The target is an ATP-binding protein from Actinomycetes, possibly a single domain of it: MPGQARFPQSKTLEGYDRGMASFPADWGREQLESLEFVDRAEDLVLYGDVGCGKTHLAIAIGMLACQRMIPVRFFTASSLVMRLRKAKDDNGLDAELKSIGRAGLAVIDELGYLPIDIDGARLLFQVIADSYETRSVISASNLESGRWGDVFGDGDMAAAVIDRIVHHGRILRFHGESYRNRHSLMK

The starting design is a 91-residue minibinder: MTRREKMQELFAKIAKETIGLDEEAMIEFFNLYNWVHDYFDDDDDGDDDNDDLEDFKEVAEEMKEKYKDYPKLNEALDEFIDFVEEIIEEN

This is the structural model for those sequences.
Amino acid sequence: MPGQARFPQSKTLEGYDRGMASFPADWGREQLESLEFVDRAEDLVLYGDVGCGKTHLAIAIGMLACQRMIPVRFFTASSLVMRLRKAKDDNGLDAELKSIGRAGLAVIDELGYLPIDIDGARLLFQVIADSYETRSVISASNLESGRWGDVFGDGDMAAAVIDRIVHHGRILRFHGESYRNRHSLMK
Amino acid sequence: MTRREKMQELFAKIAKETIGLDEEAMIEFFNLYNWVHDYFDDDDDGDDDNDDLEDFKEVAEEMKEKYKDYPKLNEALDEFIDFVEEIIEEN
């Protein structure tokens, strides 16, 4: 059926409004799609279990930004760390950070999936810290923010990132059961 | 218009026609976008290495075949392929 090939751009974001994700009281799907948070250099945390739709939403927001000519950089946490380590070893870290800094939106997916050593955590933190009030960061994680000390290996770095989210960001919490039901219907 | 600015314009058009297809299409978009973005951000790409440029074309052609029923997406991908071909000819 040709009408059954409609895919998830609008419907996925509508599904997130309808209970796949919990939105803050002052902020819903319409505000998310407007990309106003990008214009304000505010952050977004996507929190939920593996497979609950975080990556899909992050990609969709990134594509909306690309349509508006906003430069986007999309990484997993581990790939970003590997990339920054290579740049550092090649005496090119400053150039790499500058290249990432051209983005209006940076996406860091899979935060907390794999452990990062302290040197990698410092590099990741530098990207997040450099983004303060200048560009938005979307972080997707299966770890509650209280566990981010395990990600950064340093309680002070974790506290700084959490403090940024509290003052300049929003958290969307995903519902695993709703996503499973919806996932079977999307096909 | 610089090559980087042209690249961004072309990917804005591709993004418009890719969003809303399926998750695989959107992942393929960002894989290509990130790779091409890195190519045009690298100040050392003046060594005229056409291997990456040929790979970009190959990926775009594969996307066109996979999504052949989407003519606006195919048109946007053709514009990107033409841009890459111009660079290859200039190198």
């Amino acid at each position: 059926m040709p009408g059954q090939a409609r895919f998830p751009q609008s419907k996925t974001l509508e599904g997130y409004d309808r209970g796949m994700a919990s939105f803050p009281a002052d902020w819903g799907r319409e505000q998310l799609e407007s990309l106003e948070f990008v214009d304000r250099a505010e952050d977004l945390v996507l929190y939920g279990d593996v497979g609950c739709g975080k990556t899909h939403l992050a990609i969709a927001i990134g594509m909306l930004a690309c349509q508006r000519m906003i430069p986007v950089r999309f990484f997993t946490a581990s790939s970003l760390v590997m990339r920054l380590r290579k740049a550092k070893d090649d005496n090119g870290l400053d150039a790499e950070l500058k290249s990432i800094g051209r983005a209006g939106l940076a996406v860091i997916d899979e935060l907390g999936y794999l452990p990062i050593d302290i040197d990698g955590a410092r590099l990741l933190f530098q990207v997040i810290a450099d983004s303060y009030e200048t560009r938005s960061v979307i972080s997707a994680s299966n770890l509650e923010s209280g566990r981010w000390g395990d990600v950064f290996g340093d309680g002070d770095m974790a506290a700084a990132v959490i403090d940024r989210i509290v003052h300049h960001g929003r958290i969307l919490r995903f519902h695993g059961e709703s996503y499973r039901n919806r996932h079977s219907l999307m096909k | 218009m610089t090559r980087r600015e042209k690249m961004q314009e072309l990917f804005a058009k591709i993004a418009k026609e890719t969003i809303g297809l399926d998750e695989e299409a959107m992942i393929e978009f960002f894989n290509l976008y990130n790779w091409v973005h890195d190519y045009f951000d690298d100040d050392d790409d003046g060594d005229d290495d056409n291997d990456d440029l040929e790979d970009f074309k190959e990926v775009a052609e594969e996307m066109k075949e996979k999504y052949k029923d989407y003519p606006k997406l195919n048109e946007a991908l053709d514009e990107f392929i033409d841009f890459v071909e111009e660079i290859i000819e200039e190198n």

All structures and outcomes here are model predictions, untested by experiment.

The binder engages the target through its first two helices. Binder T18, I19, M26, F29 and F30 gather around target M63, with F30 also reaching I59, G62, C66, V72 and F74. Binder Y33 and N34 hydrogen-bond to the target's strand backbone at V72 and F74. Farther along, binder D38 forms salt bridges with target R73 and R83, and binder D41 with R102. Each mutant is compared with the parent, the best design so far.

Q: Would you expect A15→G, in the first helix, to loosen the binder's hold?

A: Yes, the predicted hold is far looser. Binder A15 grazes target M63, C66 and Q67, whereas the mutant cannot be placed reliably. Glycine removes the methyl group and favors helices less, and either change could matter.

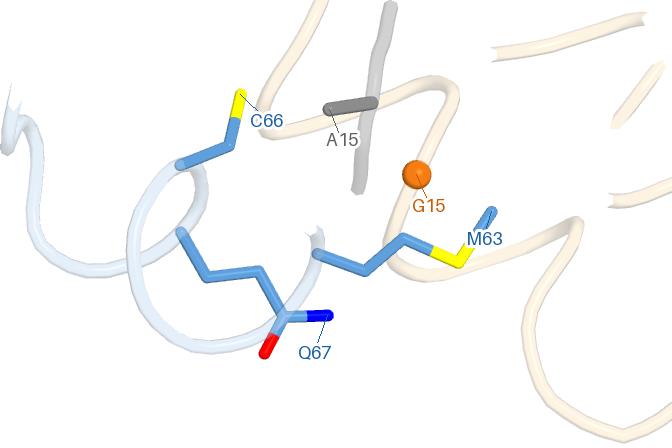
A15→G beside target M63, C66 and Q67, with the old side chain gray, the new one orange and target residues blue. These views use one predicted model apiece and draw its polar contacts as dashes; a bond that most other predictions lack is treated as absent in the text.

Q: Is T18→W, in the first helix, predicted to harm or help the complex?

A: Harm. Both side chains rest on target M63, so the large indole finds no new partner, while binder I19 loses contact with target A60. The added bulk may disturb the local fit.

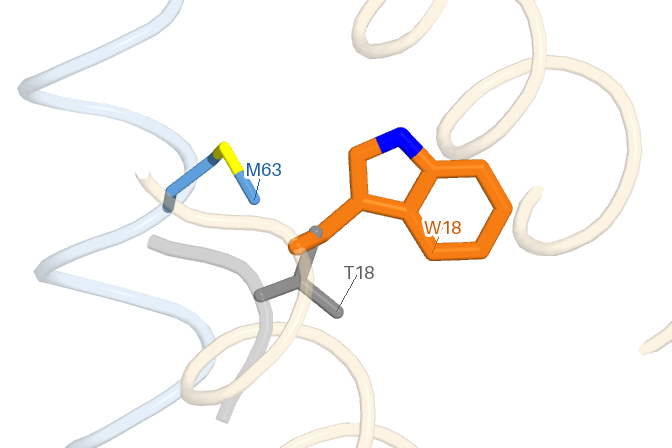
T18→W beside target M63.

Q: Should Y33→W, in the second helix, count as a predicted downgrade from the parent?

A: Yes, a large one. Binder Y33 lies against target C66 and V72 and hydrogen-bonds to the V72 backbone. With tryptophan, no dependable binding arrangement emerges. Its wider ring, lacking the hydroxyl, probably cannot reproduce that fit.

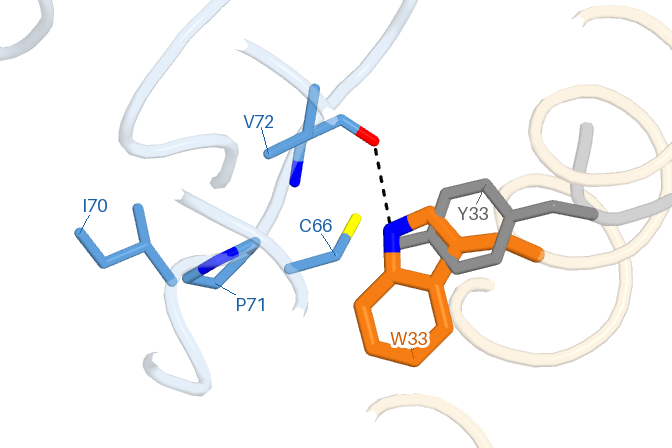
Y33→W near target C66, I70, P71 and V72.

Q: Would you expect M26→I, in the second helix, to weaken binding?

A: Yes, greatly, in the prediction. Binder M26 spans target H56, I59 and M63, but the mutant's position is uncertain. Isoleucine is also hydrophobic, yet shorter and branched near the backbone, suggesting that this site needs methionine's reach and flexibility.

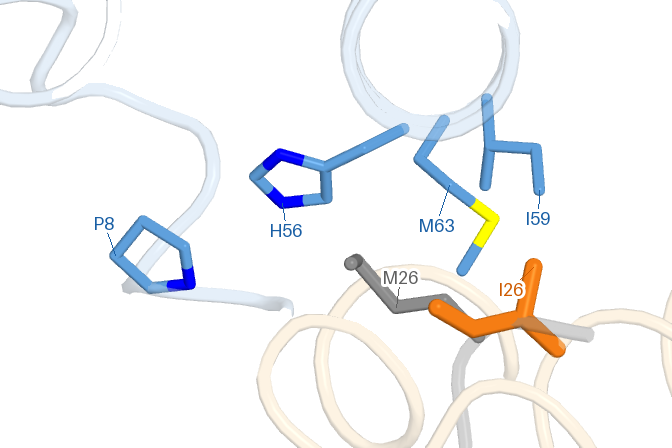
M26→I near target P8, H56, I59 and M63.

Q: Is E23→Q, early in the second helix, harmful or helpful in the model?

A: Very harmful. Binder E23 only brushes target H56, yet neutralizing it leaves no trustworthy modelled complex. The charge may matter, though so light a contact does not explain the size of the loss.

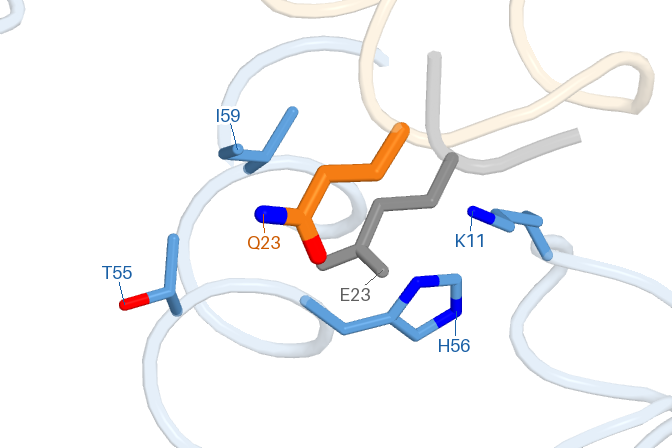
E23→Q near target K11, T55, H56 and I59.

Q: Is F29→L, in the second helix, a predicted step down?

A: Yes, a steep one. Binder F29 covers target M63 and C66, and the leucine mutant has no convincing placement. A broad aromatic face probably suits these sulfur-containing side chains better than a smaller, branched group.

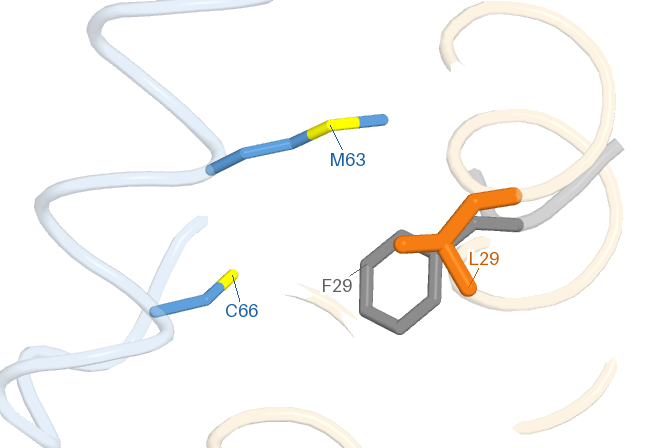
F29→L beside target M63 and C66.

Q: Would you expect D22→H, in the loop between these helices, to loosen the hold?

A: Yes, the computed hold loosens. Neither residue touches the target consistently. Elsewhere, binder E9 gains target M69 and binder D41 bridges to target R73, while binder I19 loses target A60. These shifts offer no clear explanation.

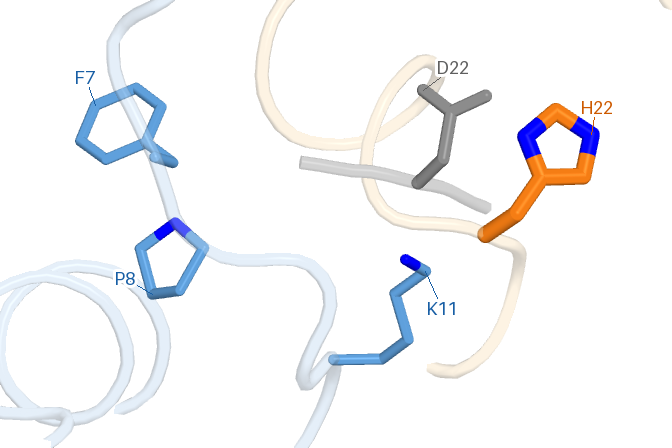
D22→H near target F7, P8 and K11.

Q: Is N34→Q, in the second helix, predicted to be harmful or helpful?

A: Very helpful, and this mutant becomes the parent. Glutamine keeps the hydrogen bond to the target's F74 backbone and now also nestles against R73 and F74. Its extra methylene probably allows that closer fit. Binder E9 gains target M69 and binder D41 bridges to target R73, but both also happen with D22→H, so they alone are unlikely to explain the gain.

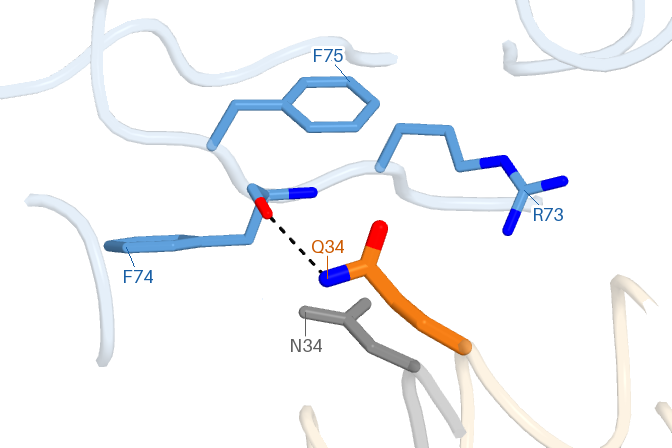
N34→Q beside target R73, F74 and F75.

Q: Should I19→L, in the first helix, be considered a downgrade?

A: No, it is essentially a lateral move in the prediction, and the parent stays. Leucine retains isoleucine's contacts with target M63 and L64 and adds Q9 and T12. Either hydrophobic shape seems acceptable, and the extra contacts bring no evident benefit.

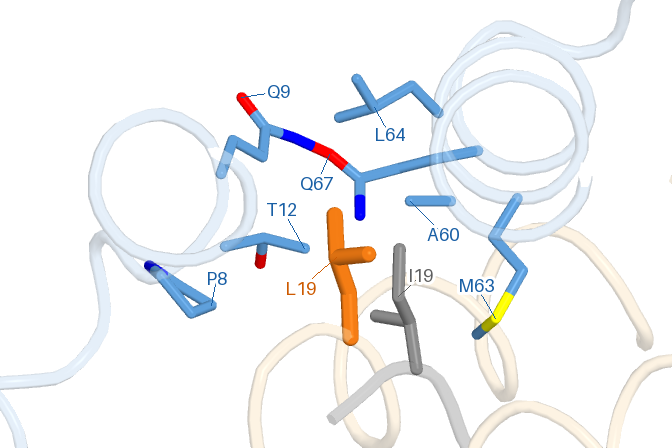
I19→L near target P8, Q9, T12, A60, M63, L64 and Q67.

Q: Would you expect D41→E, in the second helix, to slacken the binder's grip?

A: Yes, the predicted grip slackens. Binder D41 pairs with target R73 and R102 and hydrogen-bonds to S99, whereas glutamate keeps only R102. The charge is unchanged, so the longer chain probably carries the carboxylate beyond the spot these partners share.

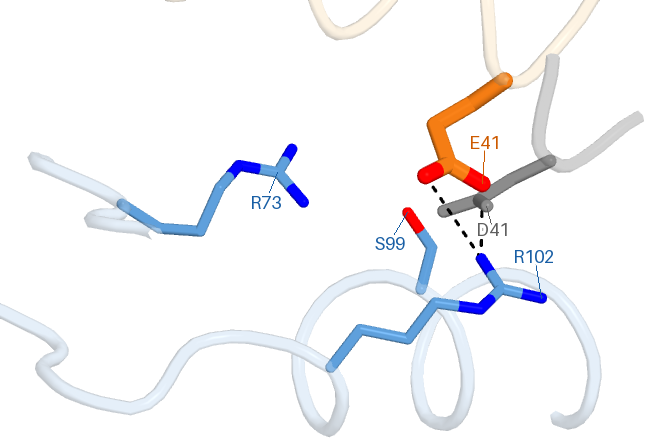
D41→E beside target R73, S99 and R102.

Q: With Q34 now in the binder, is E23→Q harmful or helpful?

A: Again it is predicted to be very harmful. Glutamate skims target T55 and H56, while glutamine settles against H56 and hydrogen-bonds to it. The contacts do not explain the loss, but the same outcome in both parents suggests that the negative charge matters.

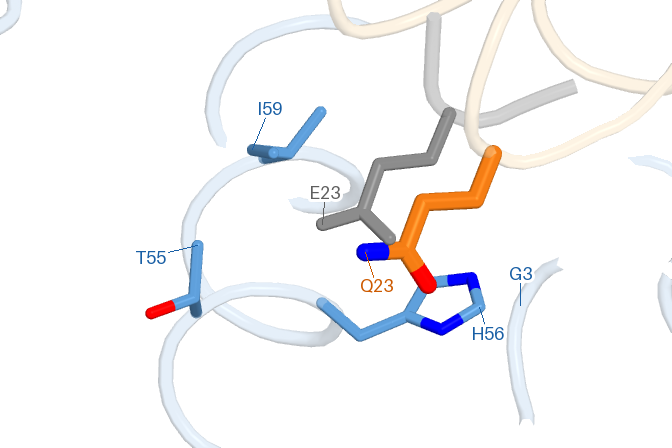
E23→Q near target G3, T55, H56 and I59.

Q: Is E9→D, in the first helix, a downgrade in the model?

A: Yes, a large one. Both residues touch target M69, so the contacts leave this unexplained. Aspartate's shorter reach or lower helix propensity could contribute.

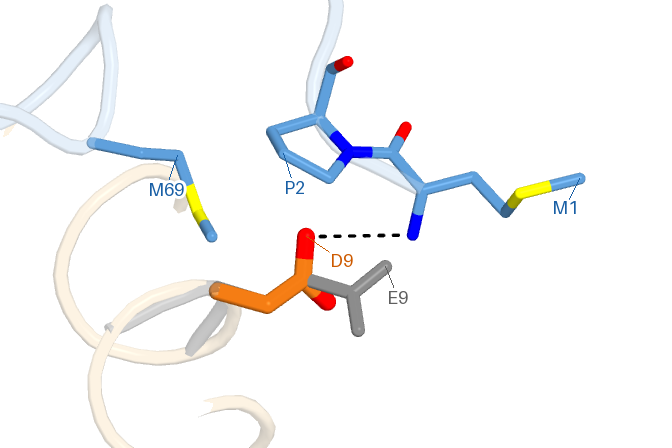
E9→D near target M1, P2 and M69, with the old binder laid onto the new pose.

Q: Would you expect Q8→L, in the first helix, to loosen the hold?

A: No, the predicted hold tightens, and this mutant becomes the parent. Both residues lie against target P71, whose nonpolar ring plausibly suits leucine better than an amide. Binder H37 also gains contact with P71.

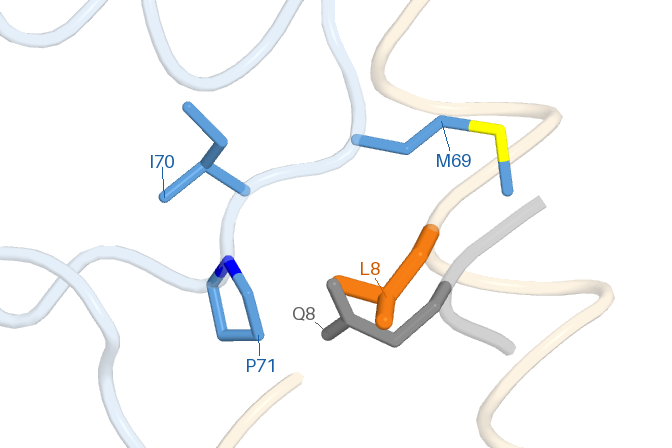
Q8→L near target M69, I70 and P71.

Q: Is D22→S, in the connecting loop, predicted to harm or help?

A: Neither; it is roughly neutral, and the parent stays. Like aspartate, serine makes no lasting target contact. Given the earlier histidine result, this loop may prefer a small polar residue without needing a charge.

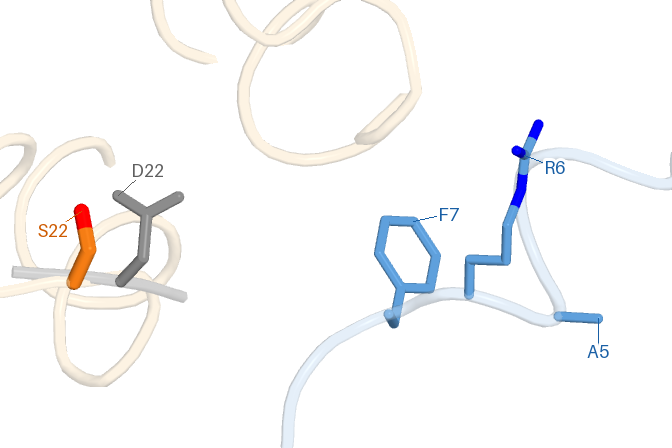
D22→S near target A5, R6 and F7.

Q: Do G20→P in the first helix and H37→L and D42→L in the second together make a predicted downgrade?

A: No, an upgrade, and all are kept. Binder G20 grazes target S10 and T12, whereas proline grazes R6. Binder L37 keeps histidine's contact with target R73 but gives up P71 and a hydrogen bond to the V72 backbone. Binder D42 has no regular partner, while L42 rests on target A95, E96 and S99, possibly adding nonpolar contact and removing a charge near acidic E96. The binder also shifts, bringing its R4 against target R102 and its A15 and I19 against target Q67. No single mutation can be credited.

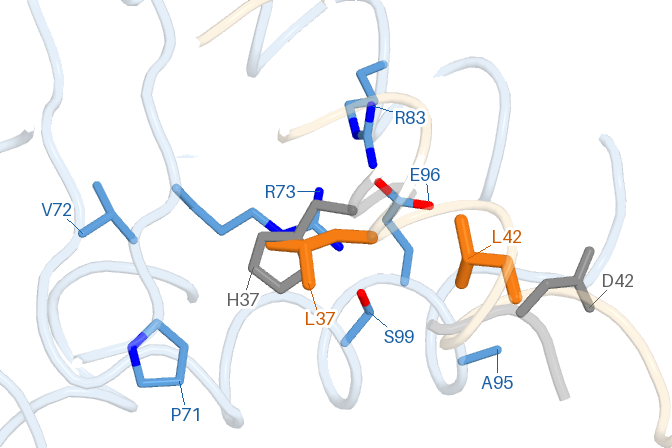
H37→L and D42→L near target P71, V72, R73, R83, A95, E96 and S99.

The best design overall carries Q8→L, G20→P, N34→Q, H37→L and D42→L: MTRREKMLELFAKIAKETIPLDEEAMIEFFNLYQWVLDYFDLDDDGDDDNDDLEDFKEVAEEMKEKYKDYPKLNEALDEFIDFVEEIIEEN

Its predicted binding is far better than the starting design's, and its interface is modelled with confidence.

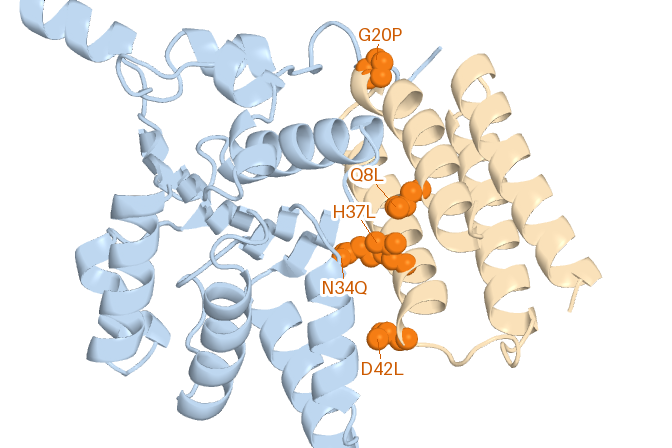
The final complex, with the target pale blue, the binder pale orange and side chains that differ from the start as orange spheres.

The predictions favor a closely fitted hydrophobic core over target I59, M63 and C66, built from binder A15, M26, F29 and F30, with isoleucine or leucine at 19. Along the target's strand, they favor binder Y33 and Q34, which combine close packing with hydrogen bonds to its backbone. Target R73, R83 and R102 are met by binder acids at 38 and 41, with aspartate preferred at 41. Binder positions 9 and 23 favor glutamate and position 8 leucine, while P20, L37 and L42 are supported only as a set.

The predictions argue against tryptophan at binder 18 or 33, glycine at 15, histidine at 22 and neutralizing 23. Even conservative swaps at 9, 26, 29 and 41 fare poorly, so this target appears to select for side-chain length and shape as well as chemical class.